The starting design was an 84-residue minibinder with three helices, modelled against the endolytic peptidoglycan transglycosylase RlpA from Burkholderiales.

Target sequence: MALVTVERTDDEPDPDDDPEAGEELGRGGASWYGIRFHNRRTASGERFDMGALTAAHRTLPFGAMVCVRSLVNGKQVVVRVTDRGPGSPQRIIDLSRAAAEALDMLGTGIKQVALSKPSSVTGRCVR

Starting design: SSKLSKEELDEPIKGLAEFVLEELGKKYGIKDLEKNPEWYKKAYELLKKEFDKIADEEEEEVYRKGEEILDKVIEKVKIILLNQ

Modelled complex:
């Protein structure tokens, strides 16, 4: 067994030392994909899985992780951008069914959300 | 007009049957439930029974009602699964 002596300092980075964590990316309307889209190809080329935490956004890169906070109830979820859209200016994001369920927004209508960057250290929403 | 026939619903129903079992498997810790042929057949037949009642309606209406059908079938399959 090889022993390695490691010196530590009191200045270790805080796991929450991501200066971009919590950066707001926009506010606006959100809806979610209905069942008709399940297994259809998205703009990223992957098939839509309504049980995965994913979303459509007009401009964020495919694979981007986005914190979605409901402005109605304060619930939050992290989604991966896989698709383009929505086409309607009333919405800034369309969520998978799983993501909408996590925000307690399954149902009709457009719900208001805030988008932000999650922590790159924890992968979680900051607020 | 964009009506959905029973035949056109077959592939969507297959996908929803897999989803029903994937969701219940995740919730109750049952690996590969959606790959079990007997359970797949139960989920598929329950979905088909309900979707057949609304086949040939307008596509938008079929999928709108289909959201309620999905929730109902998830609950039915859950009850069967938990009573074994």
């Amino acid at each position: 067994m090889a022993l390695v002596t490691v010196e530590r300092t009191d200045d270790e980075p805080d796991p929450d030392d991501d200066p971009e964590a919590g950066e707001e990316l926009g506010r606006g309307g959100a809806s979610w994909y209905g069942i008709r889209f399940h297994n259809r190809r998205t703009a990223s080329g992957e098939r839509f899985d309504m049980g995965a935490l994913t979303a459509a956004h007009r401009t964020l890169p495919f694979g981007a992780m986005v914190c979605v906070r409901s402005l109605v109830n304060g619930k939050q979820v992290v989604v991966r951008v896989t698709d383009r859209g929505p086409g309607s200016p009333q919405r800034i994001i369309d969520l998978s069914r799983a993501a909408a369920e996590a925000l307690d927004m399954l149902g009709t209508g457009i719900k208001q959300v805030a988008l932000s960057k999650p922590s790159s250290v924890t992968g979680r929403c900051v607020r | 007009s964009s009506k959905l026939s029973k035949e056109e619903l077959d592939e969507p129903i297959k996908g929803l049957a897999e989803f029903v079992l994937e969701e219940l498997g995740k919730k109750y810790g049952i690996k590969d439930l959606e790959k079990n042929p007997e359970w797949y057949k139960k989920a598929y037949e329950l979905l088909k029974k309900e979707f057949d009642k609304i086949a040939d309606e307008e596509e938008e209406e079929v999928y709108r009602k289909g959201e309620e059908i999905l929730d109902k079938v998830i609950e039915k399959v859950k009850i069967i699964l938990l009573n074994q």

The binder's first and third helices formed the interface. Its Leu16, Tyr63 and Glu67 gathered around Ile35 on a target helix, and its Phe19 lay against the target's loop residues Met50 and Gly51. Binder Asp71 formed a salt bridge with target Arg97, while binder Glu22 and Glu23 sat near like charges, the target's Asp49 and Glu101 respectively.

All structures and outcomes described here were computed, and none has been tested by experiment. Each variant was compared with the reference, meaning the best design up to that point, and all edits were made in the binder.

## Variant 1: Gly66→Ala/Asp71→Gly

In the third helix, Gly66 grazed target Ile35 and Asp71 paired with target Arg97. Predicted binding was much weaker, and the variant could not be placed with confidence. Losing the salt bridge, loosening the helix with glycine or crowding Ile35 could each have contributed.

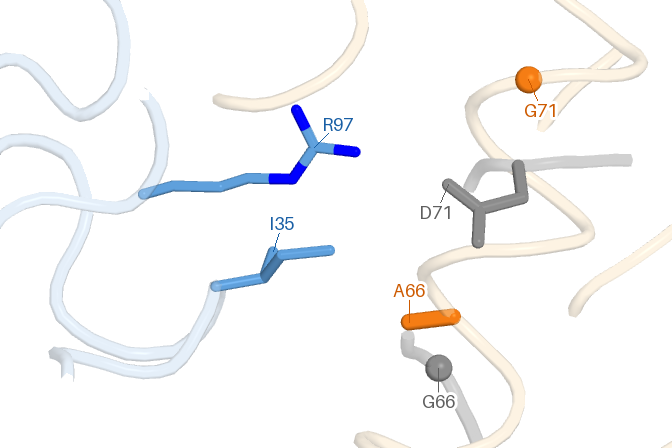
Gly66→Ala/Asp71→Gly near target Ile35 and Arg97, with old side chains in gray, new ones in orange and target residues in blue. Throughout, dashed lines are the polar contacts of just the one model drawn; the description keeps to bonds found in a majority of the models.

## Variant 2: Tyr63→Trp

Tyr63, in the third helix, rested against the target's Ile35 and Arg36. The predicted effect was positive, and Trp63 entered the reference. Tryptophan kept the same partners, but its broader ring probably covered more of the isoleucine and of the arginine's hydrocarbon stem.

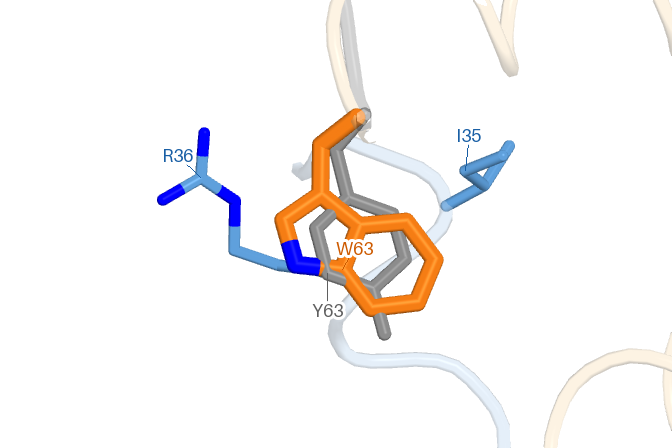
Tyr63→Trp beside target Ile35 and Arg36.

## Variant 3: Trp63→Asn

This edit replaced the ring lying on target Ile35 and Arg36 with a small amide. Predicted binding was weaker. Asn63 touched target Gly34 and hydrogen-bonded to Arg36 and the backbone of Ile35 and Arg36, while binder Glu67 lost its hold on Ile35. The new polar bonds, which compete with water, apparently did not make up for the aromatic packing.

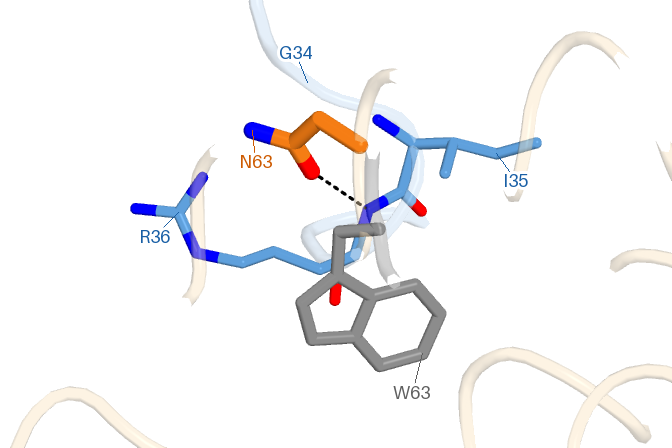
Trp63→Asn with target Gly34, Ile35 and Arg36.

## Variant 4: Leu16→Met

Leu16 reached from the first helix to pack against target Ile35. With methionine, predicted binding became much weaker, and no reliable pose emerged. Both residues are hydrophobic, so the branched shape and lower flexibility of leucine may have mattered.

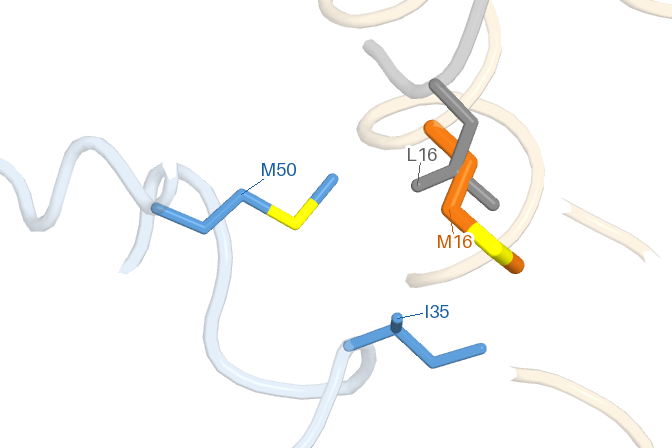
Leu16→Met near target Ile35 and Met50.

## Variant 5: Pro12→Ser/Glu67→Asp

Pro12, in the first helix, had no lasting contact with the target. Glu67, in the third, lay against target Trp32 and Ile35 and hydrogen-bonded to the Ile35 backbone. The pair had a negative predicted effect. Asp67 kept that bond and packed on Trp32 and Gly34, while Ser12 stayed off the interface. The contacts did not explain the decline, and neither edit could be singled out.

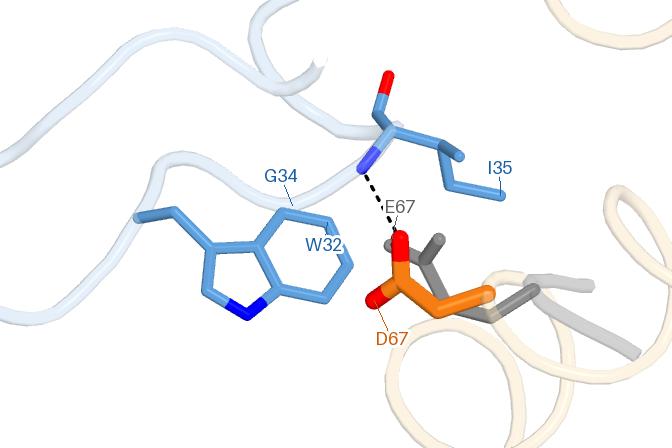
Glu67→Asp with target Trp32, Gly34 and Ile35.

## Variant 6: Phe51→His/Glu60→Asp

Phe51 in the second helix just reached target Ile35, and Glu60 in the third brushed target Arg36. Predicted binding was far weaker, with no dependable placement. A polar histidine may have disturbed hydrophobic packing near Ile35, although the shortened acid could also have played a part.

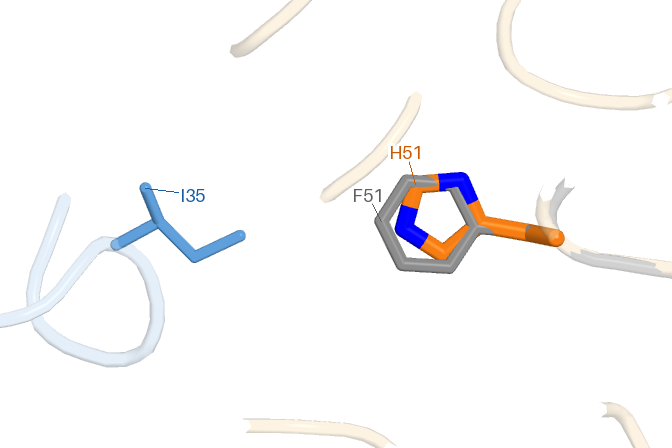
Phe51→His near target Ile35, with the variant laid onto the reference pose.

## Variant 7: Glu23→Tyr/Glu67→Asp

Glu23, in the first helix, faced the like charge of target Glu101, while Glu67 touched target Trp32 and Ile35. Predicted binding was much stronger, and both edits were carried forward.

Tyr23 packed against Glu101 and hydrogen-bonded to it, plausibly turning a repulsion into an attraction. Asp67 kept the bond to the Ile35 backbone and packed on Gly34 and Ile35, and the binder's Phe51 and Leu70 also closed onto Ile35. Since Asp67 had appeared in variant 5 without a predicted gain, tyrosine was the likelier source, but neither edit was tested alone.

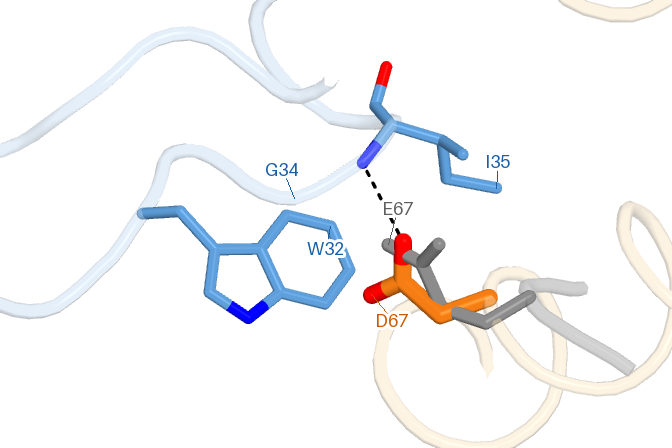
Glu67→Asp beside target Trp32, Gly34 and Ile35.

## Variant 8: Leu16→Met

The same edit was made in the updated reference, where Leu16 still lay against target Ile35. The predicted effect was strongly negative. Met16 reached Ile35, but binder Phe51 lost its packing there. Together with variant 4, this suggested that leucine's shape helped organize the hydrophobic cluster.

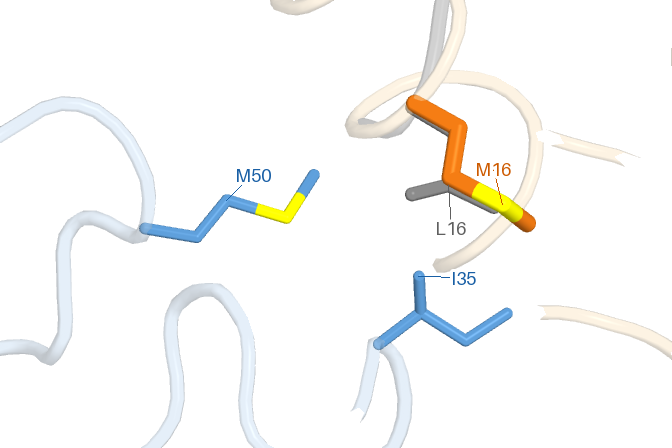
Leu16→Met with target Ile35 and Met50.

## Variant 9: Asp67→Ser/Asp71→Asn

Both acids were neutralized: Asp67, which bonded to the backbone of target Ile35, and Asp71, which paired with target Arg97. Predicted binding weakened greatly. Ser67 only skimmed Ile35, and Asn71 offered Arg97 a hydrogen bond in place of a salt bridge. Either loss could have been costly.

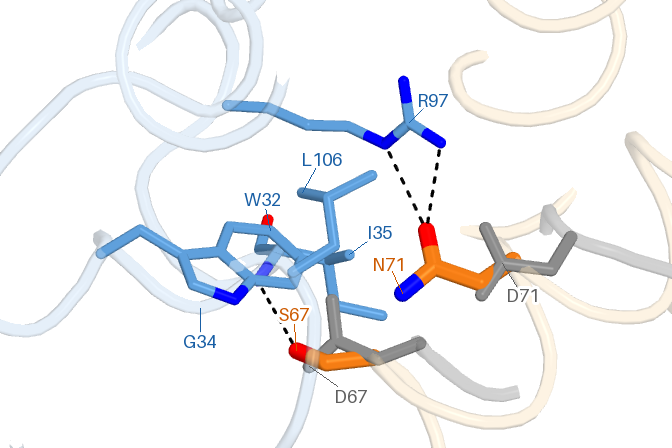
Asp67→Ser/Asp71→Asn with target Trp32, Gly34, Ile35 and Arg97.

## Variant 10: Phe19→Asn/Lys26→His

In the first helix, Phe19 packed against target Met50 and Arg97, while Lys26 lightly touched target Gly51. The predicted effect was large and negative, leaving the pose uncertain. Asparagine would poorly replace a ring against methionine, though the histidine's share was unknown.

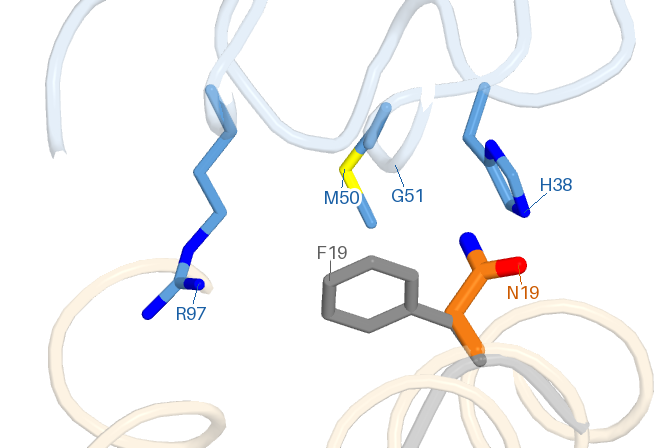
Phe19→Asn near target His38, Met50, Gly51 and Arg97, with the variant laid onto the reference pose.

## Variant 11: Ser2→Arg/Glu22→Lys

Ser2, in the N-terminal loop, made no persistent target contact, and Glu22, in the first helix, lay near the target's acidic Asp49. Predicted binding was stronger, and both edits joined the reference. Neither new side chain held a steady contact. Relief of repulsion at position 22 was a plausible cause, as was a more general effect of the added positive charge.

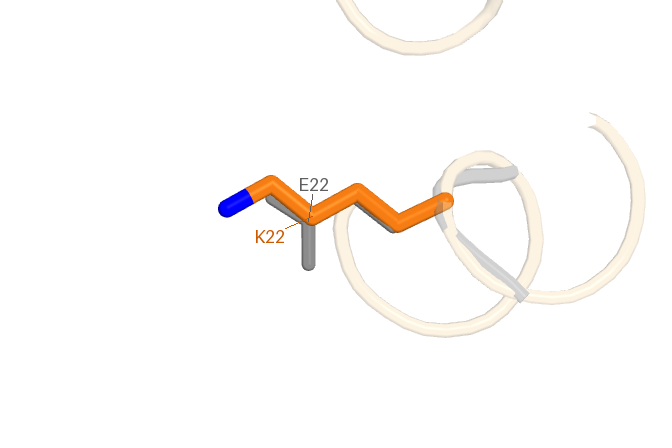
Glu22→Lys, with no target residue close enough to be drawn.

## Variant 12: Tyr23→Val/Gly66→Ala

Tyr23 packed on and hydrogen-bonded to target Glu101, while Gly66 sat at the edge of target Ile35. Much weaker binding was predicted. Val23, short and without a hydroxyl, lost Glu101, and Ala66 still only grazed Ile35. Binder Phe51 also left Ile35, and the salt bridge from binder Glu59 to target Arg36 disappeared. The missing tyrosine offered one explanation, but alanine may also have shifted the fit.

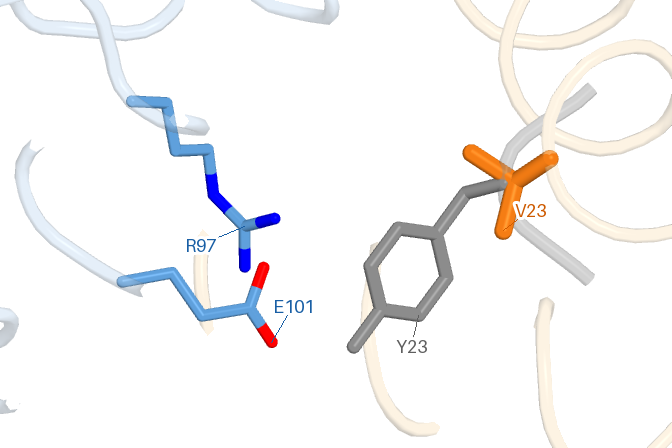
Tyr23→Val near target Arg97 and Glu101.

## Variant 13: Trp63→Asn/Asp67→Glu

Trp63 covered target Ile35 and Arg36, and Asp67 bonded to the Ile35 backbone. The predicted effect was sharply negative. Asn63 again made hydrogen bonds around Arg36, while the longer Glu67 formed a salt bridge with target Arg97 instead of holding Ile35. Across the interface, binder Tyr23 lost target Glu101, suggesting that the binder had shifted as a whole.

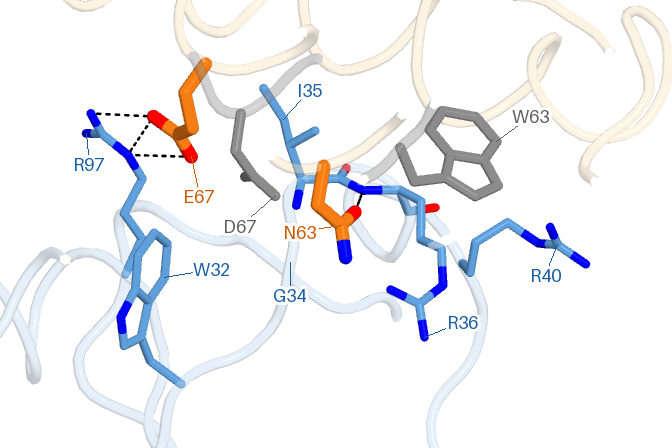
Trp63→Asn/Asp67→Glu among target Trp32, Gly34, Ile35, Arg36 and Arg97.

## Variant 14: Phe51→Met/Asp67→Ser

Phe51 and Asp67 both packed against target Ile35, with Asp67 also bonding to its backbone. Predicted binding came out weaker. Met51 made no stable target contact, Ser67 lacked the backbone bond, and binder Leu70 lost its packing on Ile35. The two edits together appeared to loosen the enclosure around that isoleucine.

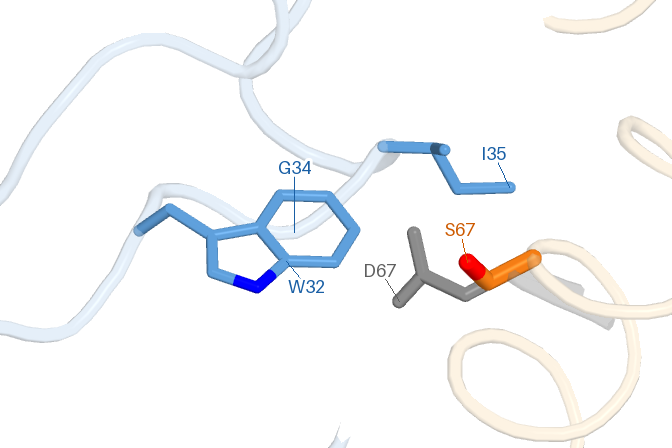
Asp67→Ser near target Trp32, Gly34 and Ile35.

## Variant 15: Phe19→Leu

Here the ring against target Met50 and Arg97 was exchanged for a smaller aliphatic group. Predicted binding was far weaker, and the model found no convincing pose. Hydrophobicity alone seemed insufficient, perhaps because leucine lacked the reach and flat face needed to span both residues.

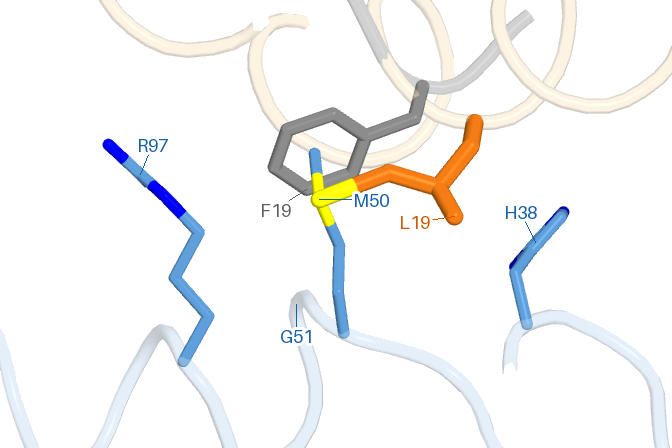
Phe19→Leu near target His38, Met50, Gly51 and Arg97.

## Variant 16: Phe19→Glu

An acid took the place of the same ring against target Met50 and Arg97. This had a strongly negative predicted effect and gave no trustworthy pose. Although glutamate could in principle pair with Arg97, it removed the aromatic surface and probably put a charge against methionine, not far from target Asp49.

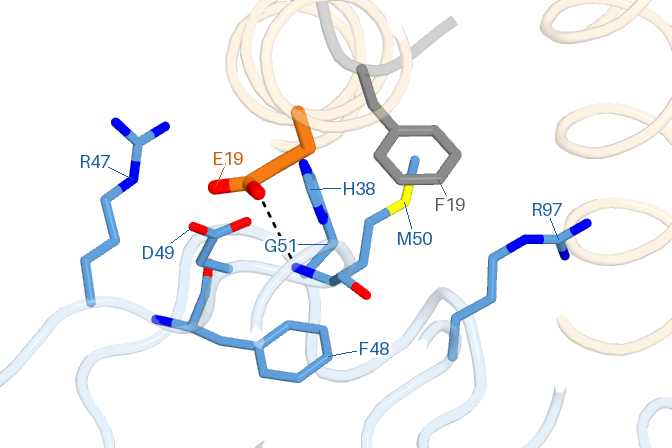
Phe19→Glu near target His38, Asp49, Met50 and Arg97.

## Variant 17: Phe19→Trp/Tyr23→Phe

Phe19 lay on target Met50 and Arg97, and Tyr23 held target Glu101. Both positions remained aromatic. Predicted binding was much weaker. Trp19 packed on target His38, Met50 and Gly51 and hydrogen-bonded to Asp49, but no longer lay on Arg97. Phe23 lost Glu101 altogether. The missing hydroxyl, the bulkier ring at position 19, or both may have been responsible.

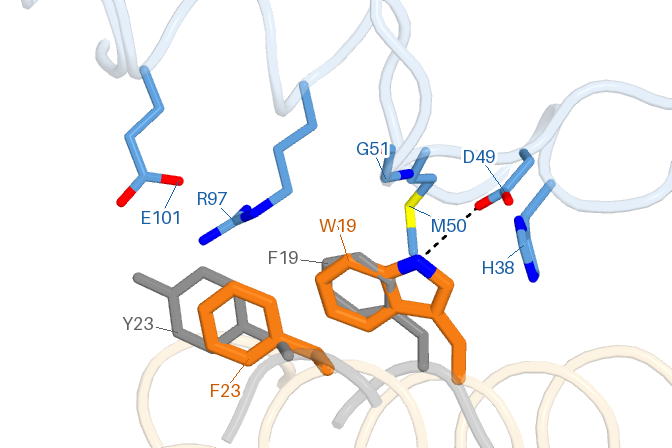
Phe19→Trp/Tyr23→Phe with target His38, Asp49, Met50, Gly51, Arg97 and Glu101.

## Variant 18: Gly15→Ala/Trp63→Asp

Gly15, in the first helix, brushed target His38 and Asn39, while Trp63 covered target Ile35 and Arg36. The predicted effect was markedly negative. Ala15 kept the same faint contacts. Asp63 gained a salt bridge to Arg36 but gave up Ile35, and binder Tyr23 lost target Glu101. As with asparagine, a polar interaction seemed a poor substitute for the ring, although Ala15 could have contributed.

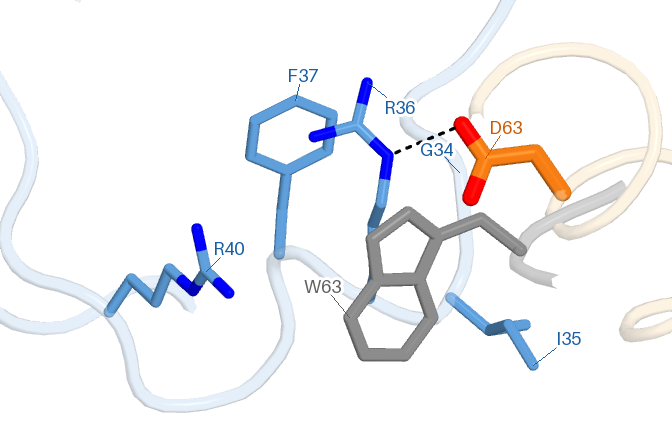
Trp63→Asp with target Gly34, Ile35 and Arg36.

## Variant 19: Gly66→Lys/Ile74→Asp

In the third helix, Gly66 and Ile74 made only glancing contact with target Ile35 and Arg97, respectively. Predicted binding was much weaker, with no well-defined pose. Lysine may have lacked room beside Ile35, and aspartate may have disrupted the binder's own hydrophobic packing.

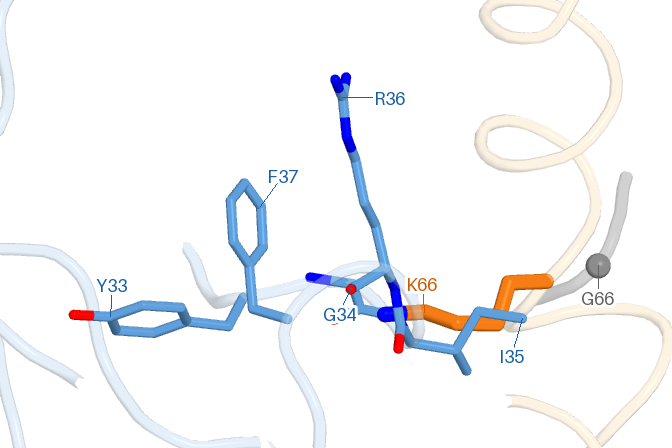
Gly66→Lys near target Gly34, Ile35 and Arg36, with the variant laid onto the reference pose.

## What the target favors

The best design overall was variant 11, which carried Ser2→Arg/Glu22→Lys/Glu23→Tyr/Tyr63→Trp/Glu67→Asp. Its interface was modelled with confidence, and its predicted binding was much stronger than that of the starting design.

Final design: SRKLSKEELDEPIKGLAEFVLKYLGKKYGIKDLEKNPEWYKKAYELLKKEFDKIADEEEEEVWRKGDEILDKVIEKVKIILLNQ

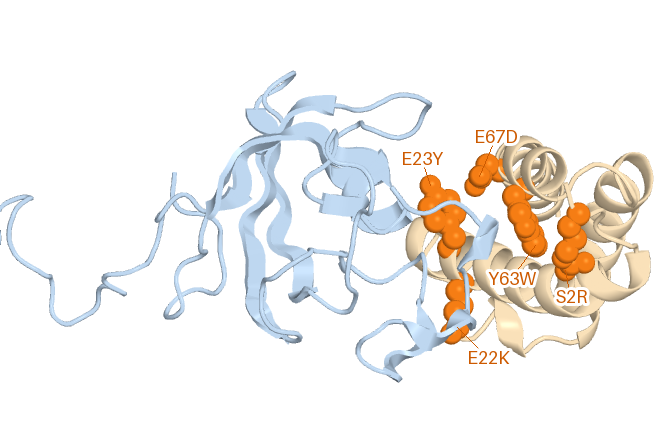
The final complex, with the target in pale blue, the binder in pale orange and the side chains that differ from the start as orange spheres.

The predictions favored a close hydrophobic enclosure of target Ile35 by the binder's Leu16, Phe51, Trp63 and Leu70. Position 63 did best with a broad ring that also covered target Arg36, and position 16 with leucine over methionine. Against target Met50 and Arg97, no replacement tried matched the binder's Phe19.

Around this core, the favored design had specific polar partners: Tyr23 for target Glu101, Asp67 for the backbone of target Ile35, and Glu59 and Asp71 for target Arg36 and Arg97. Support for these came from the modelled contacts and from paired edits, so their individual worth remained uncertain.

The predictions argued against placing binder acids near target Asp49 and Glu101, and against trading the rings at positions 19 and 63 for small or polar side chains, even when new hydrogen bonds or salt bridges appeared. More tentatively, they favored keeping glycine at binder positions 15 and 66, where the helices passed close to the target.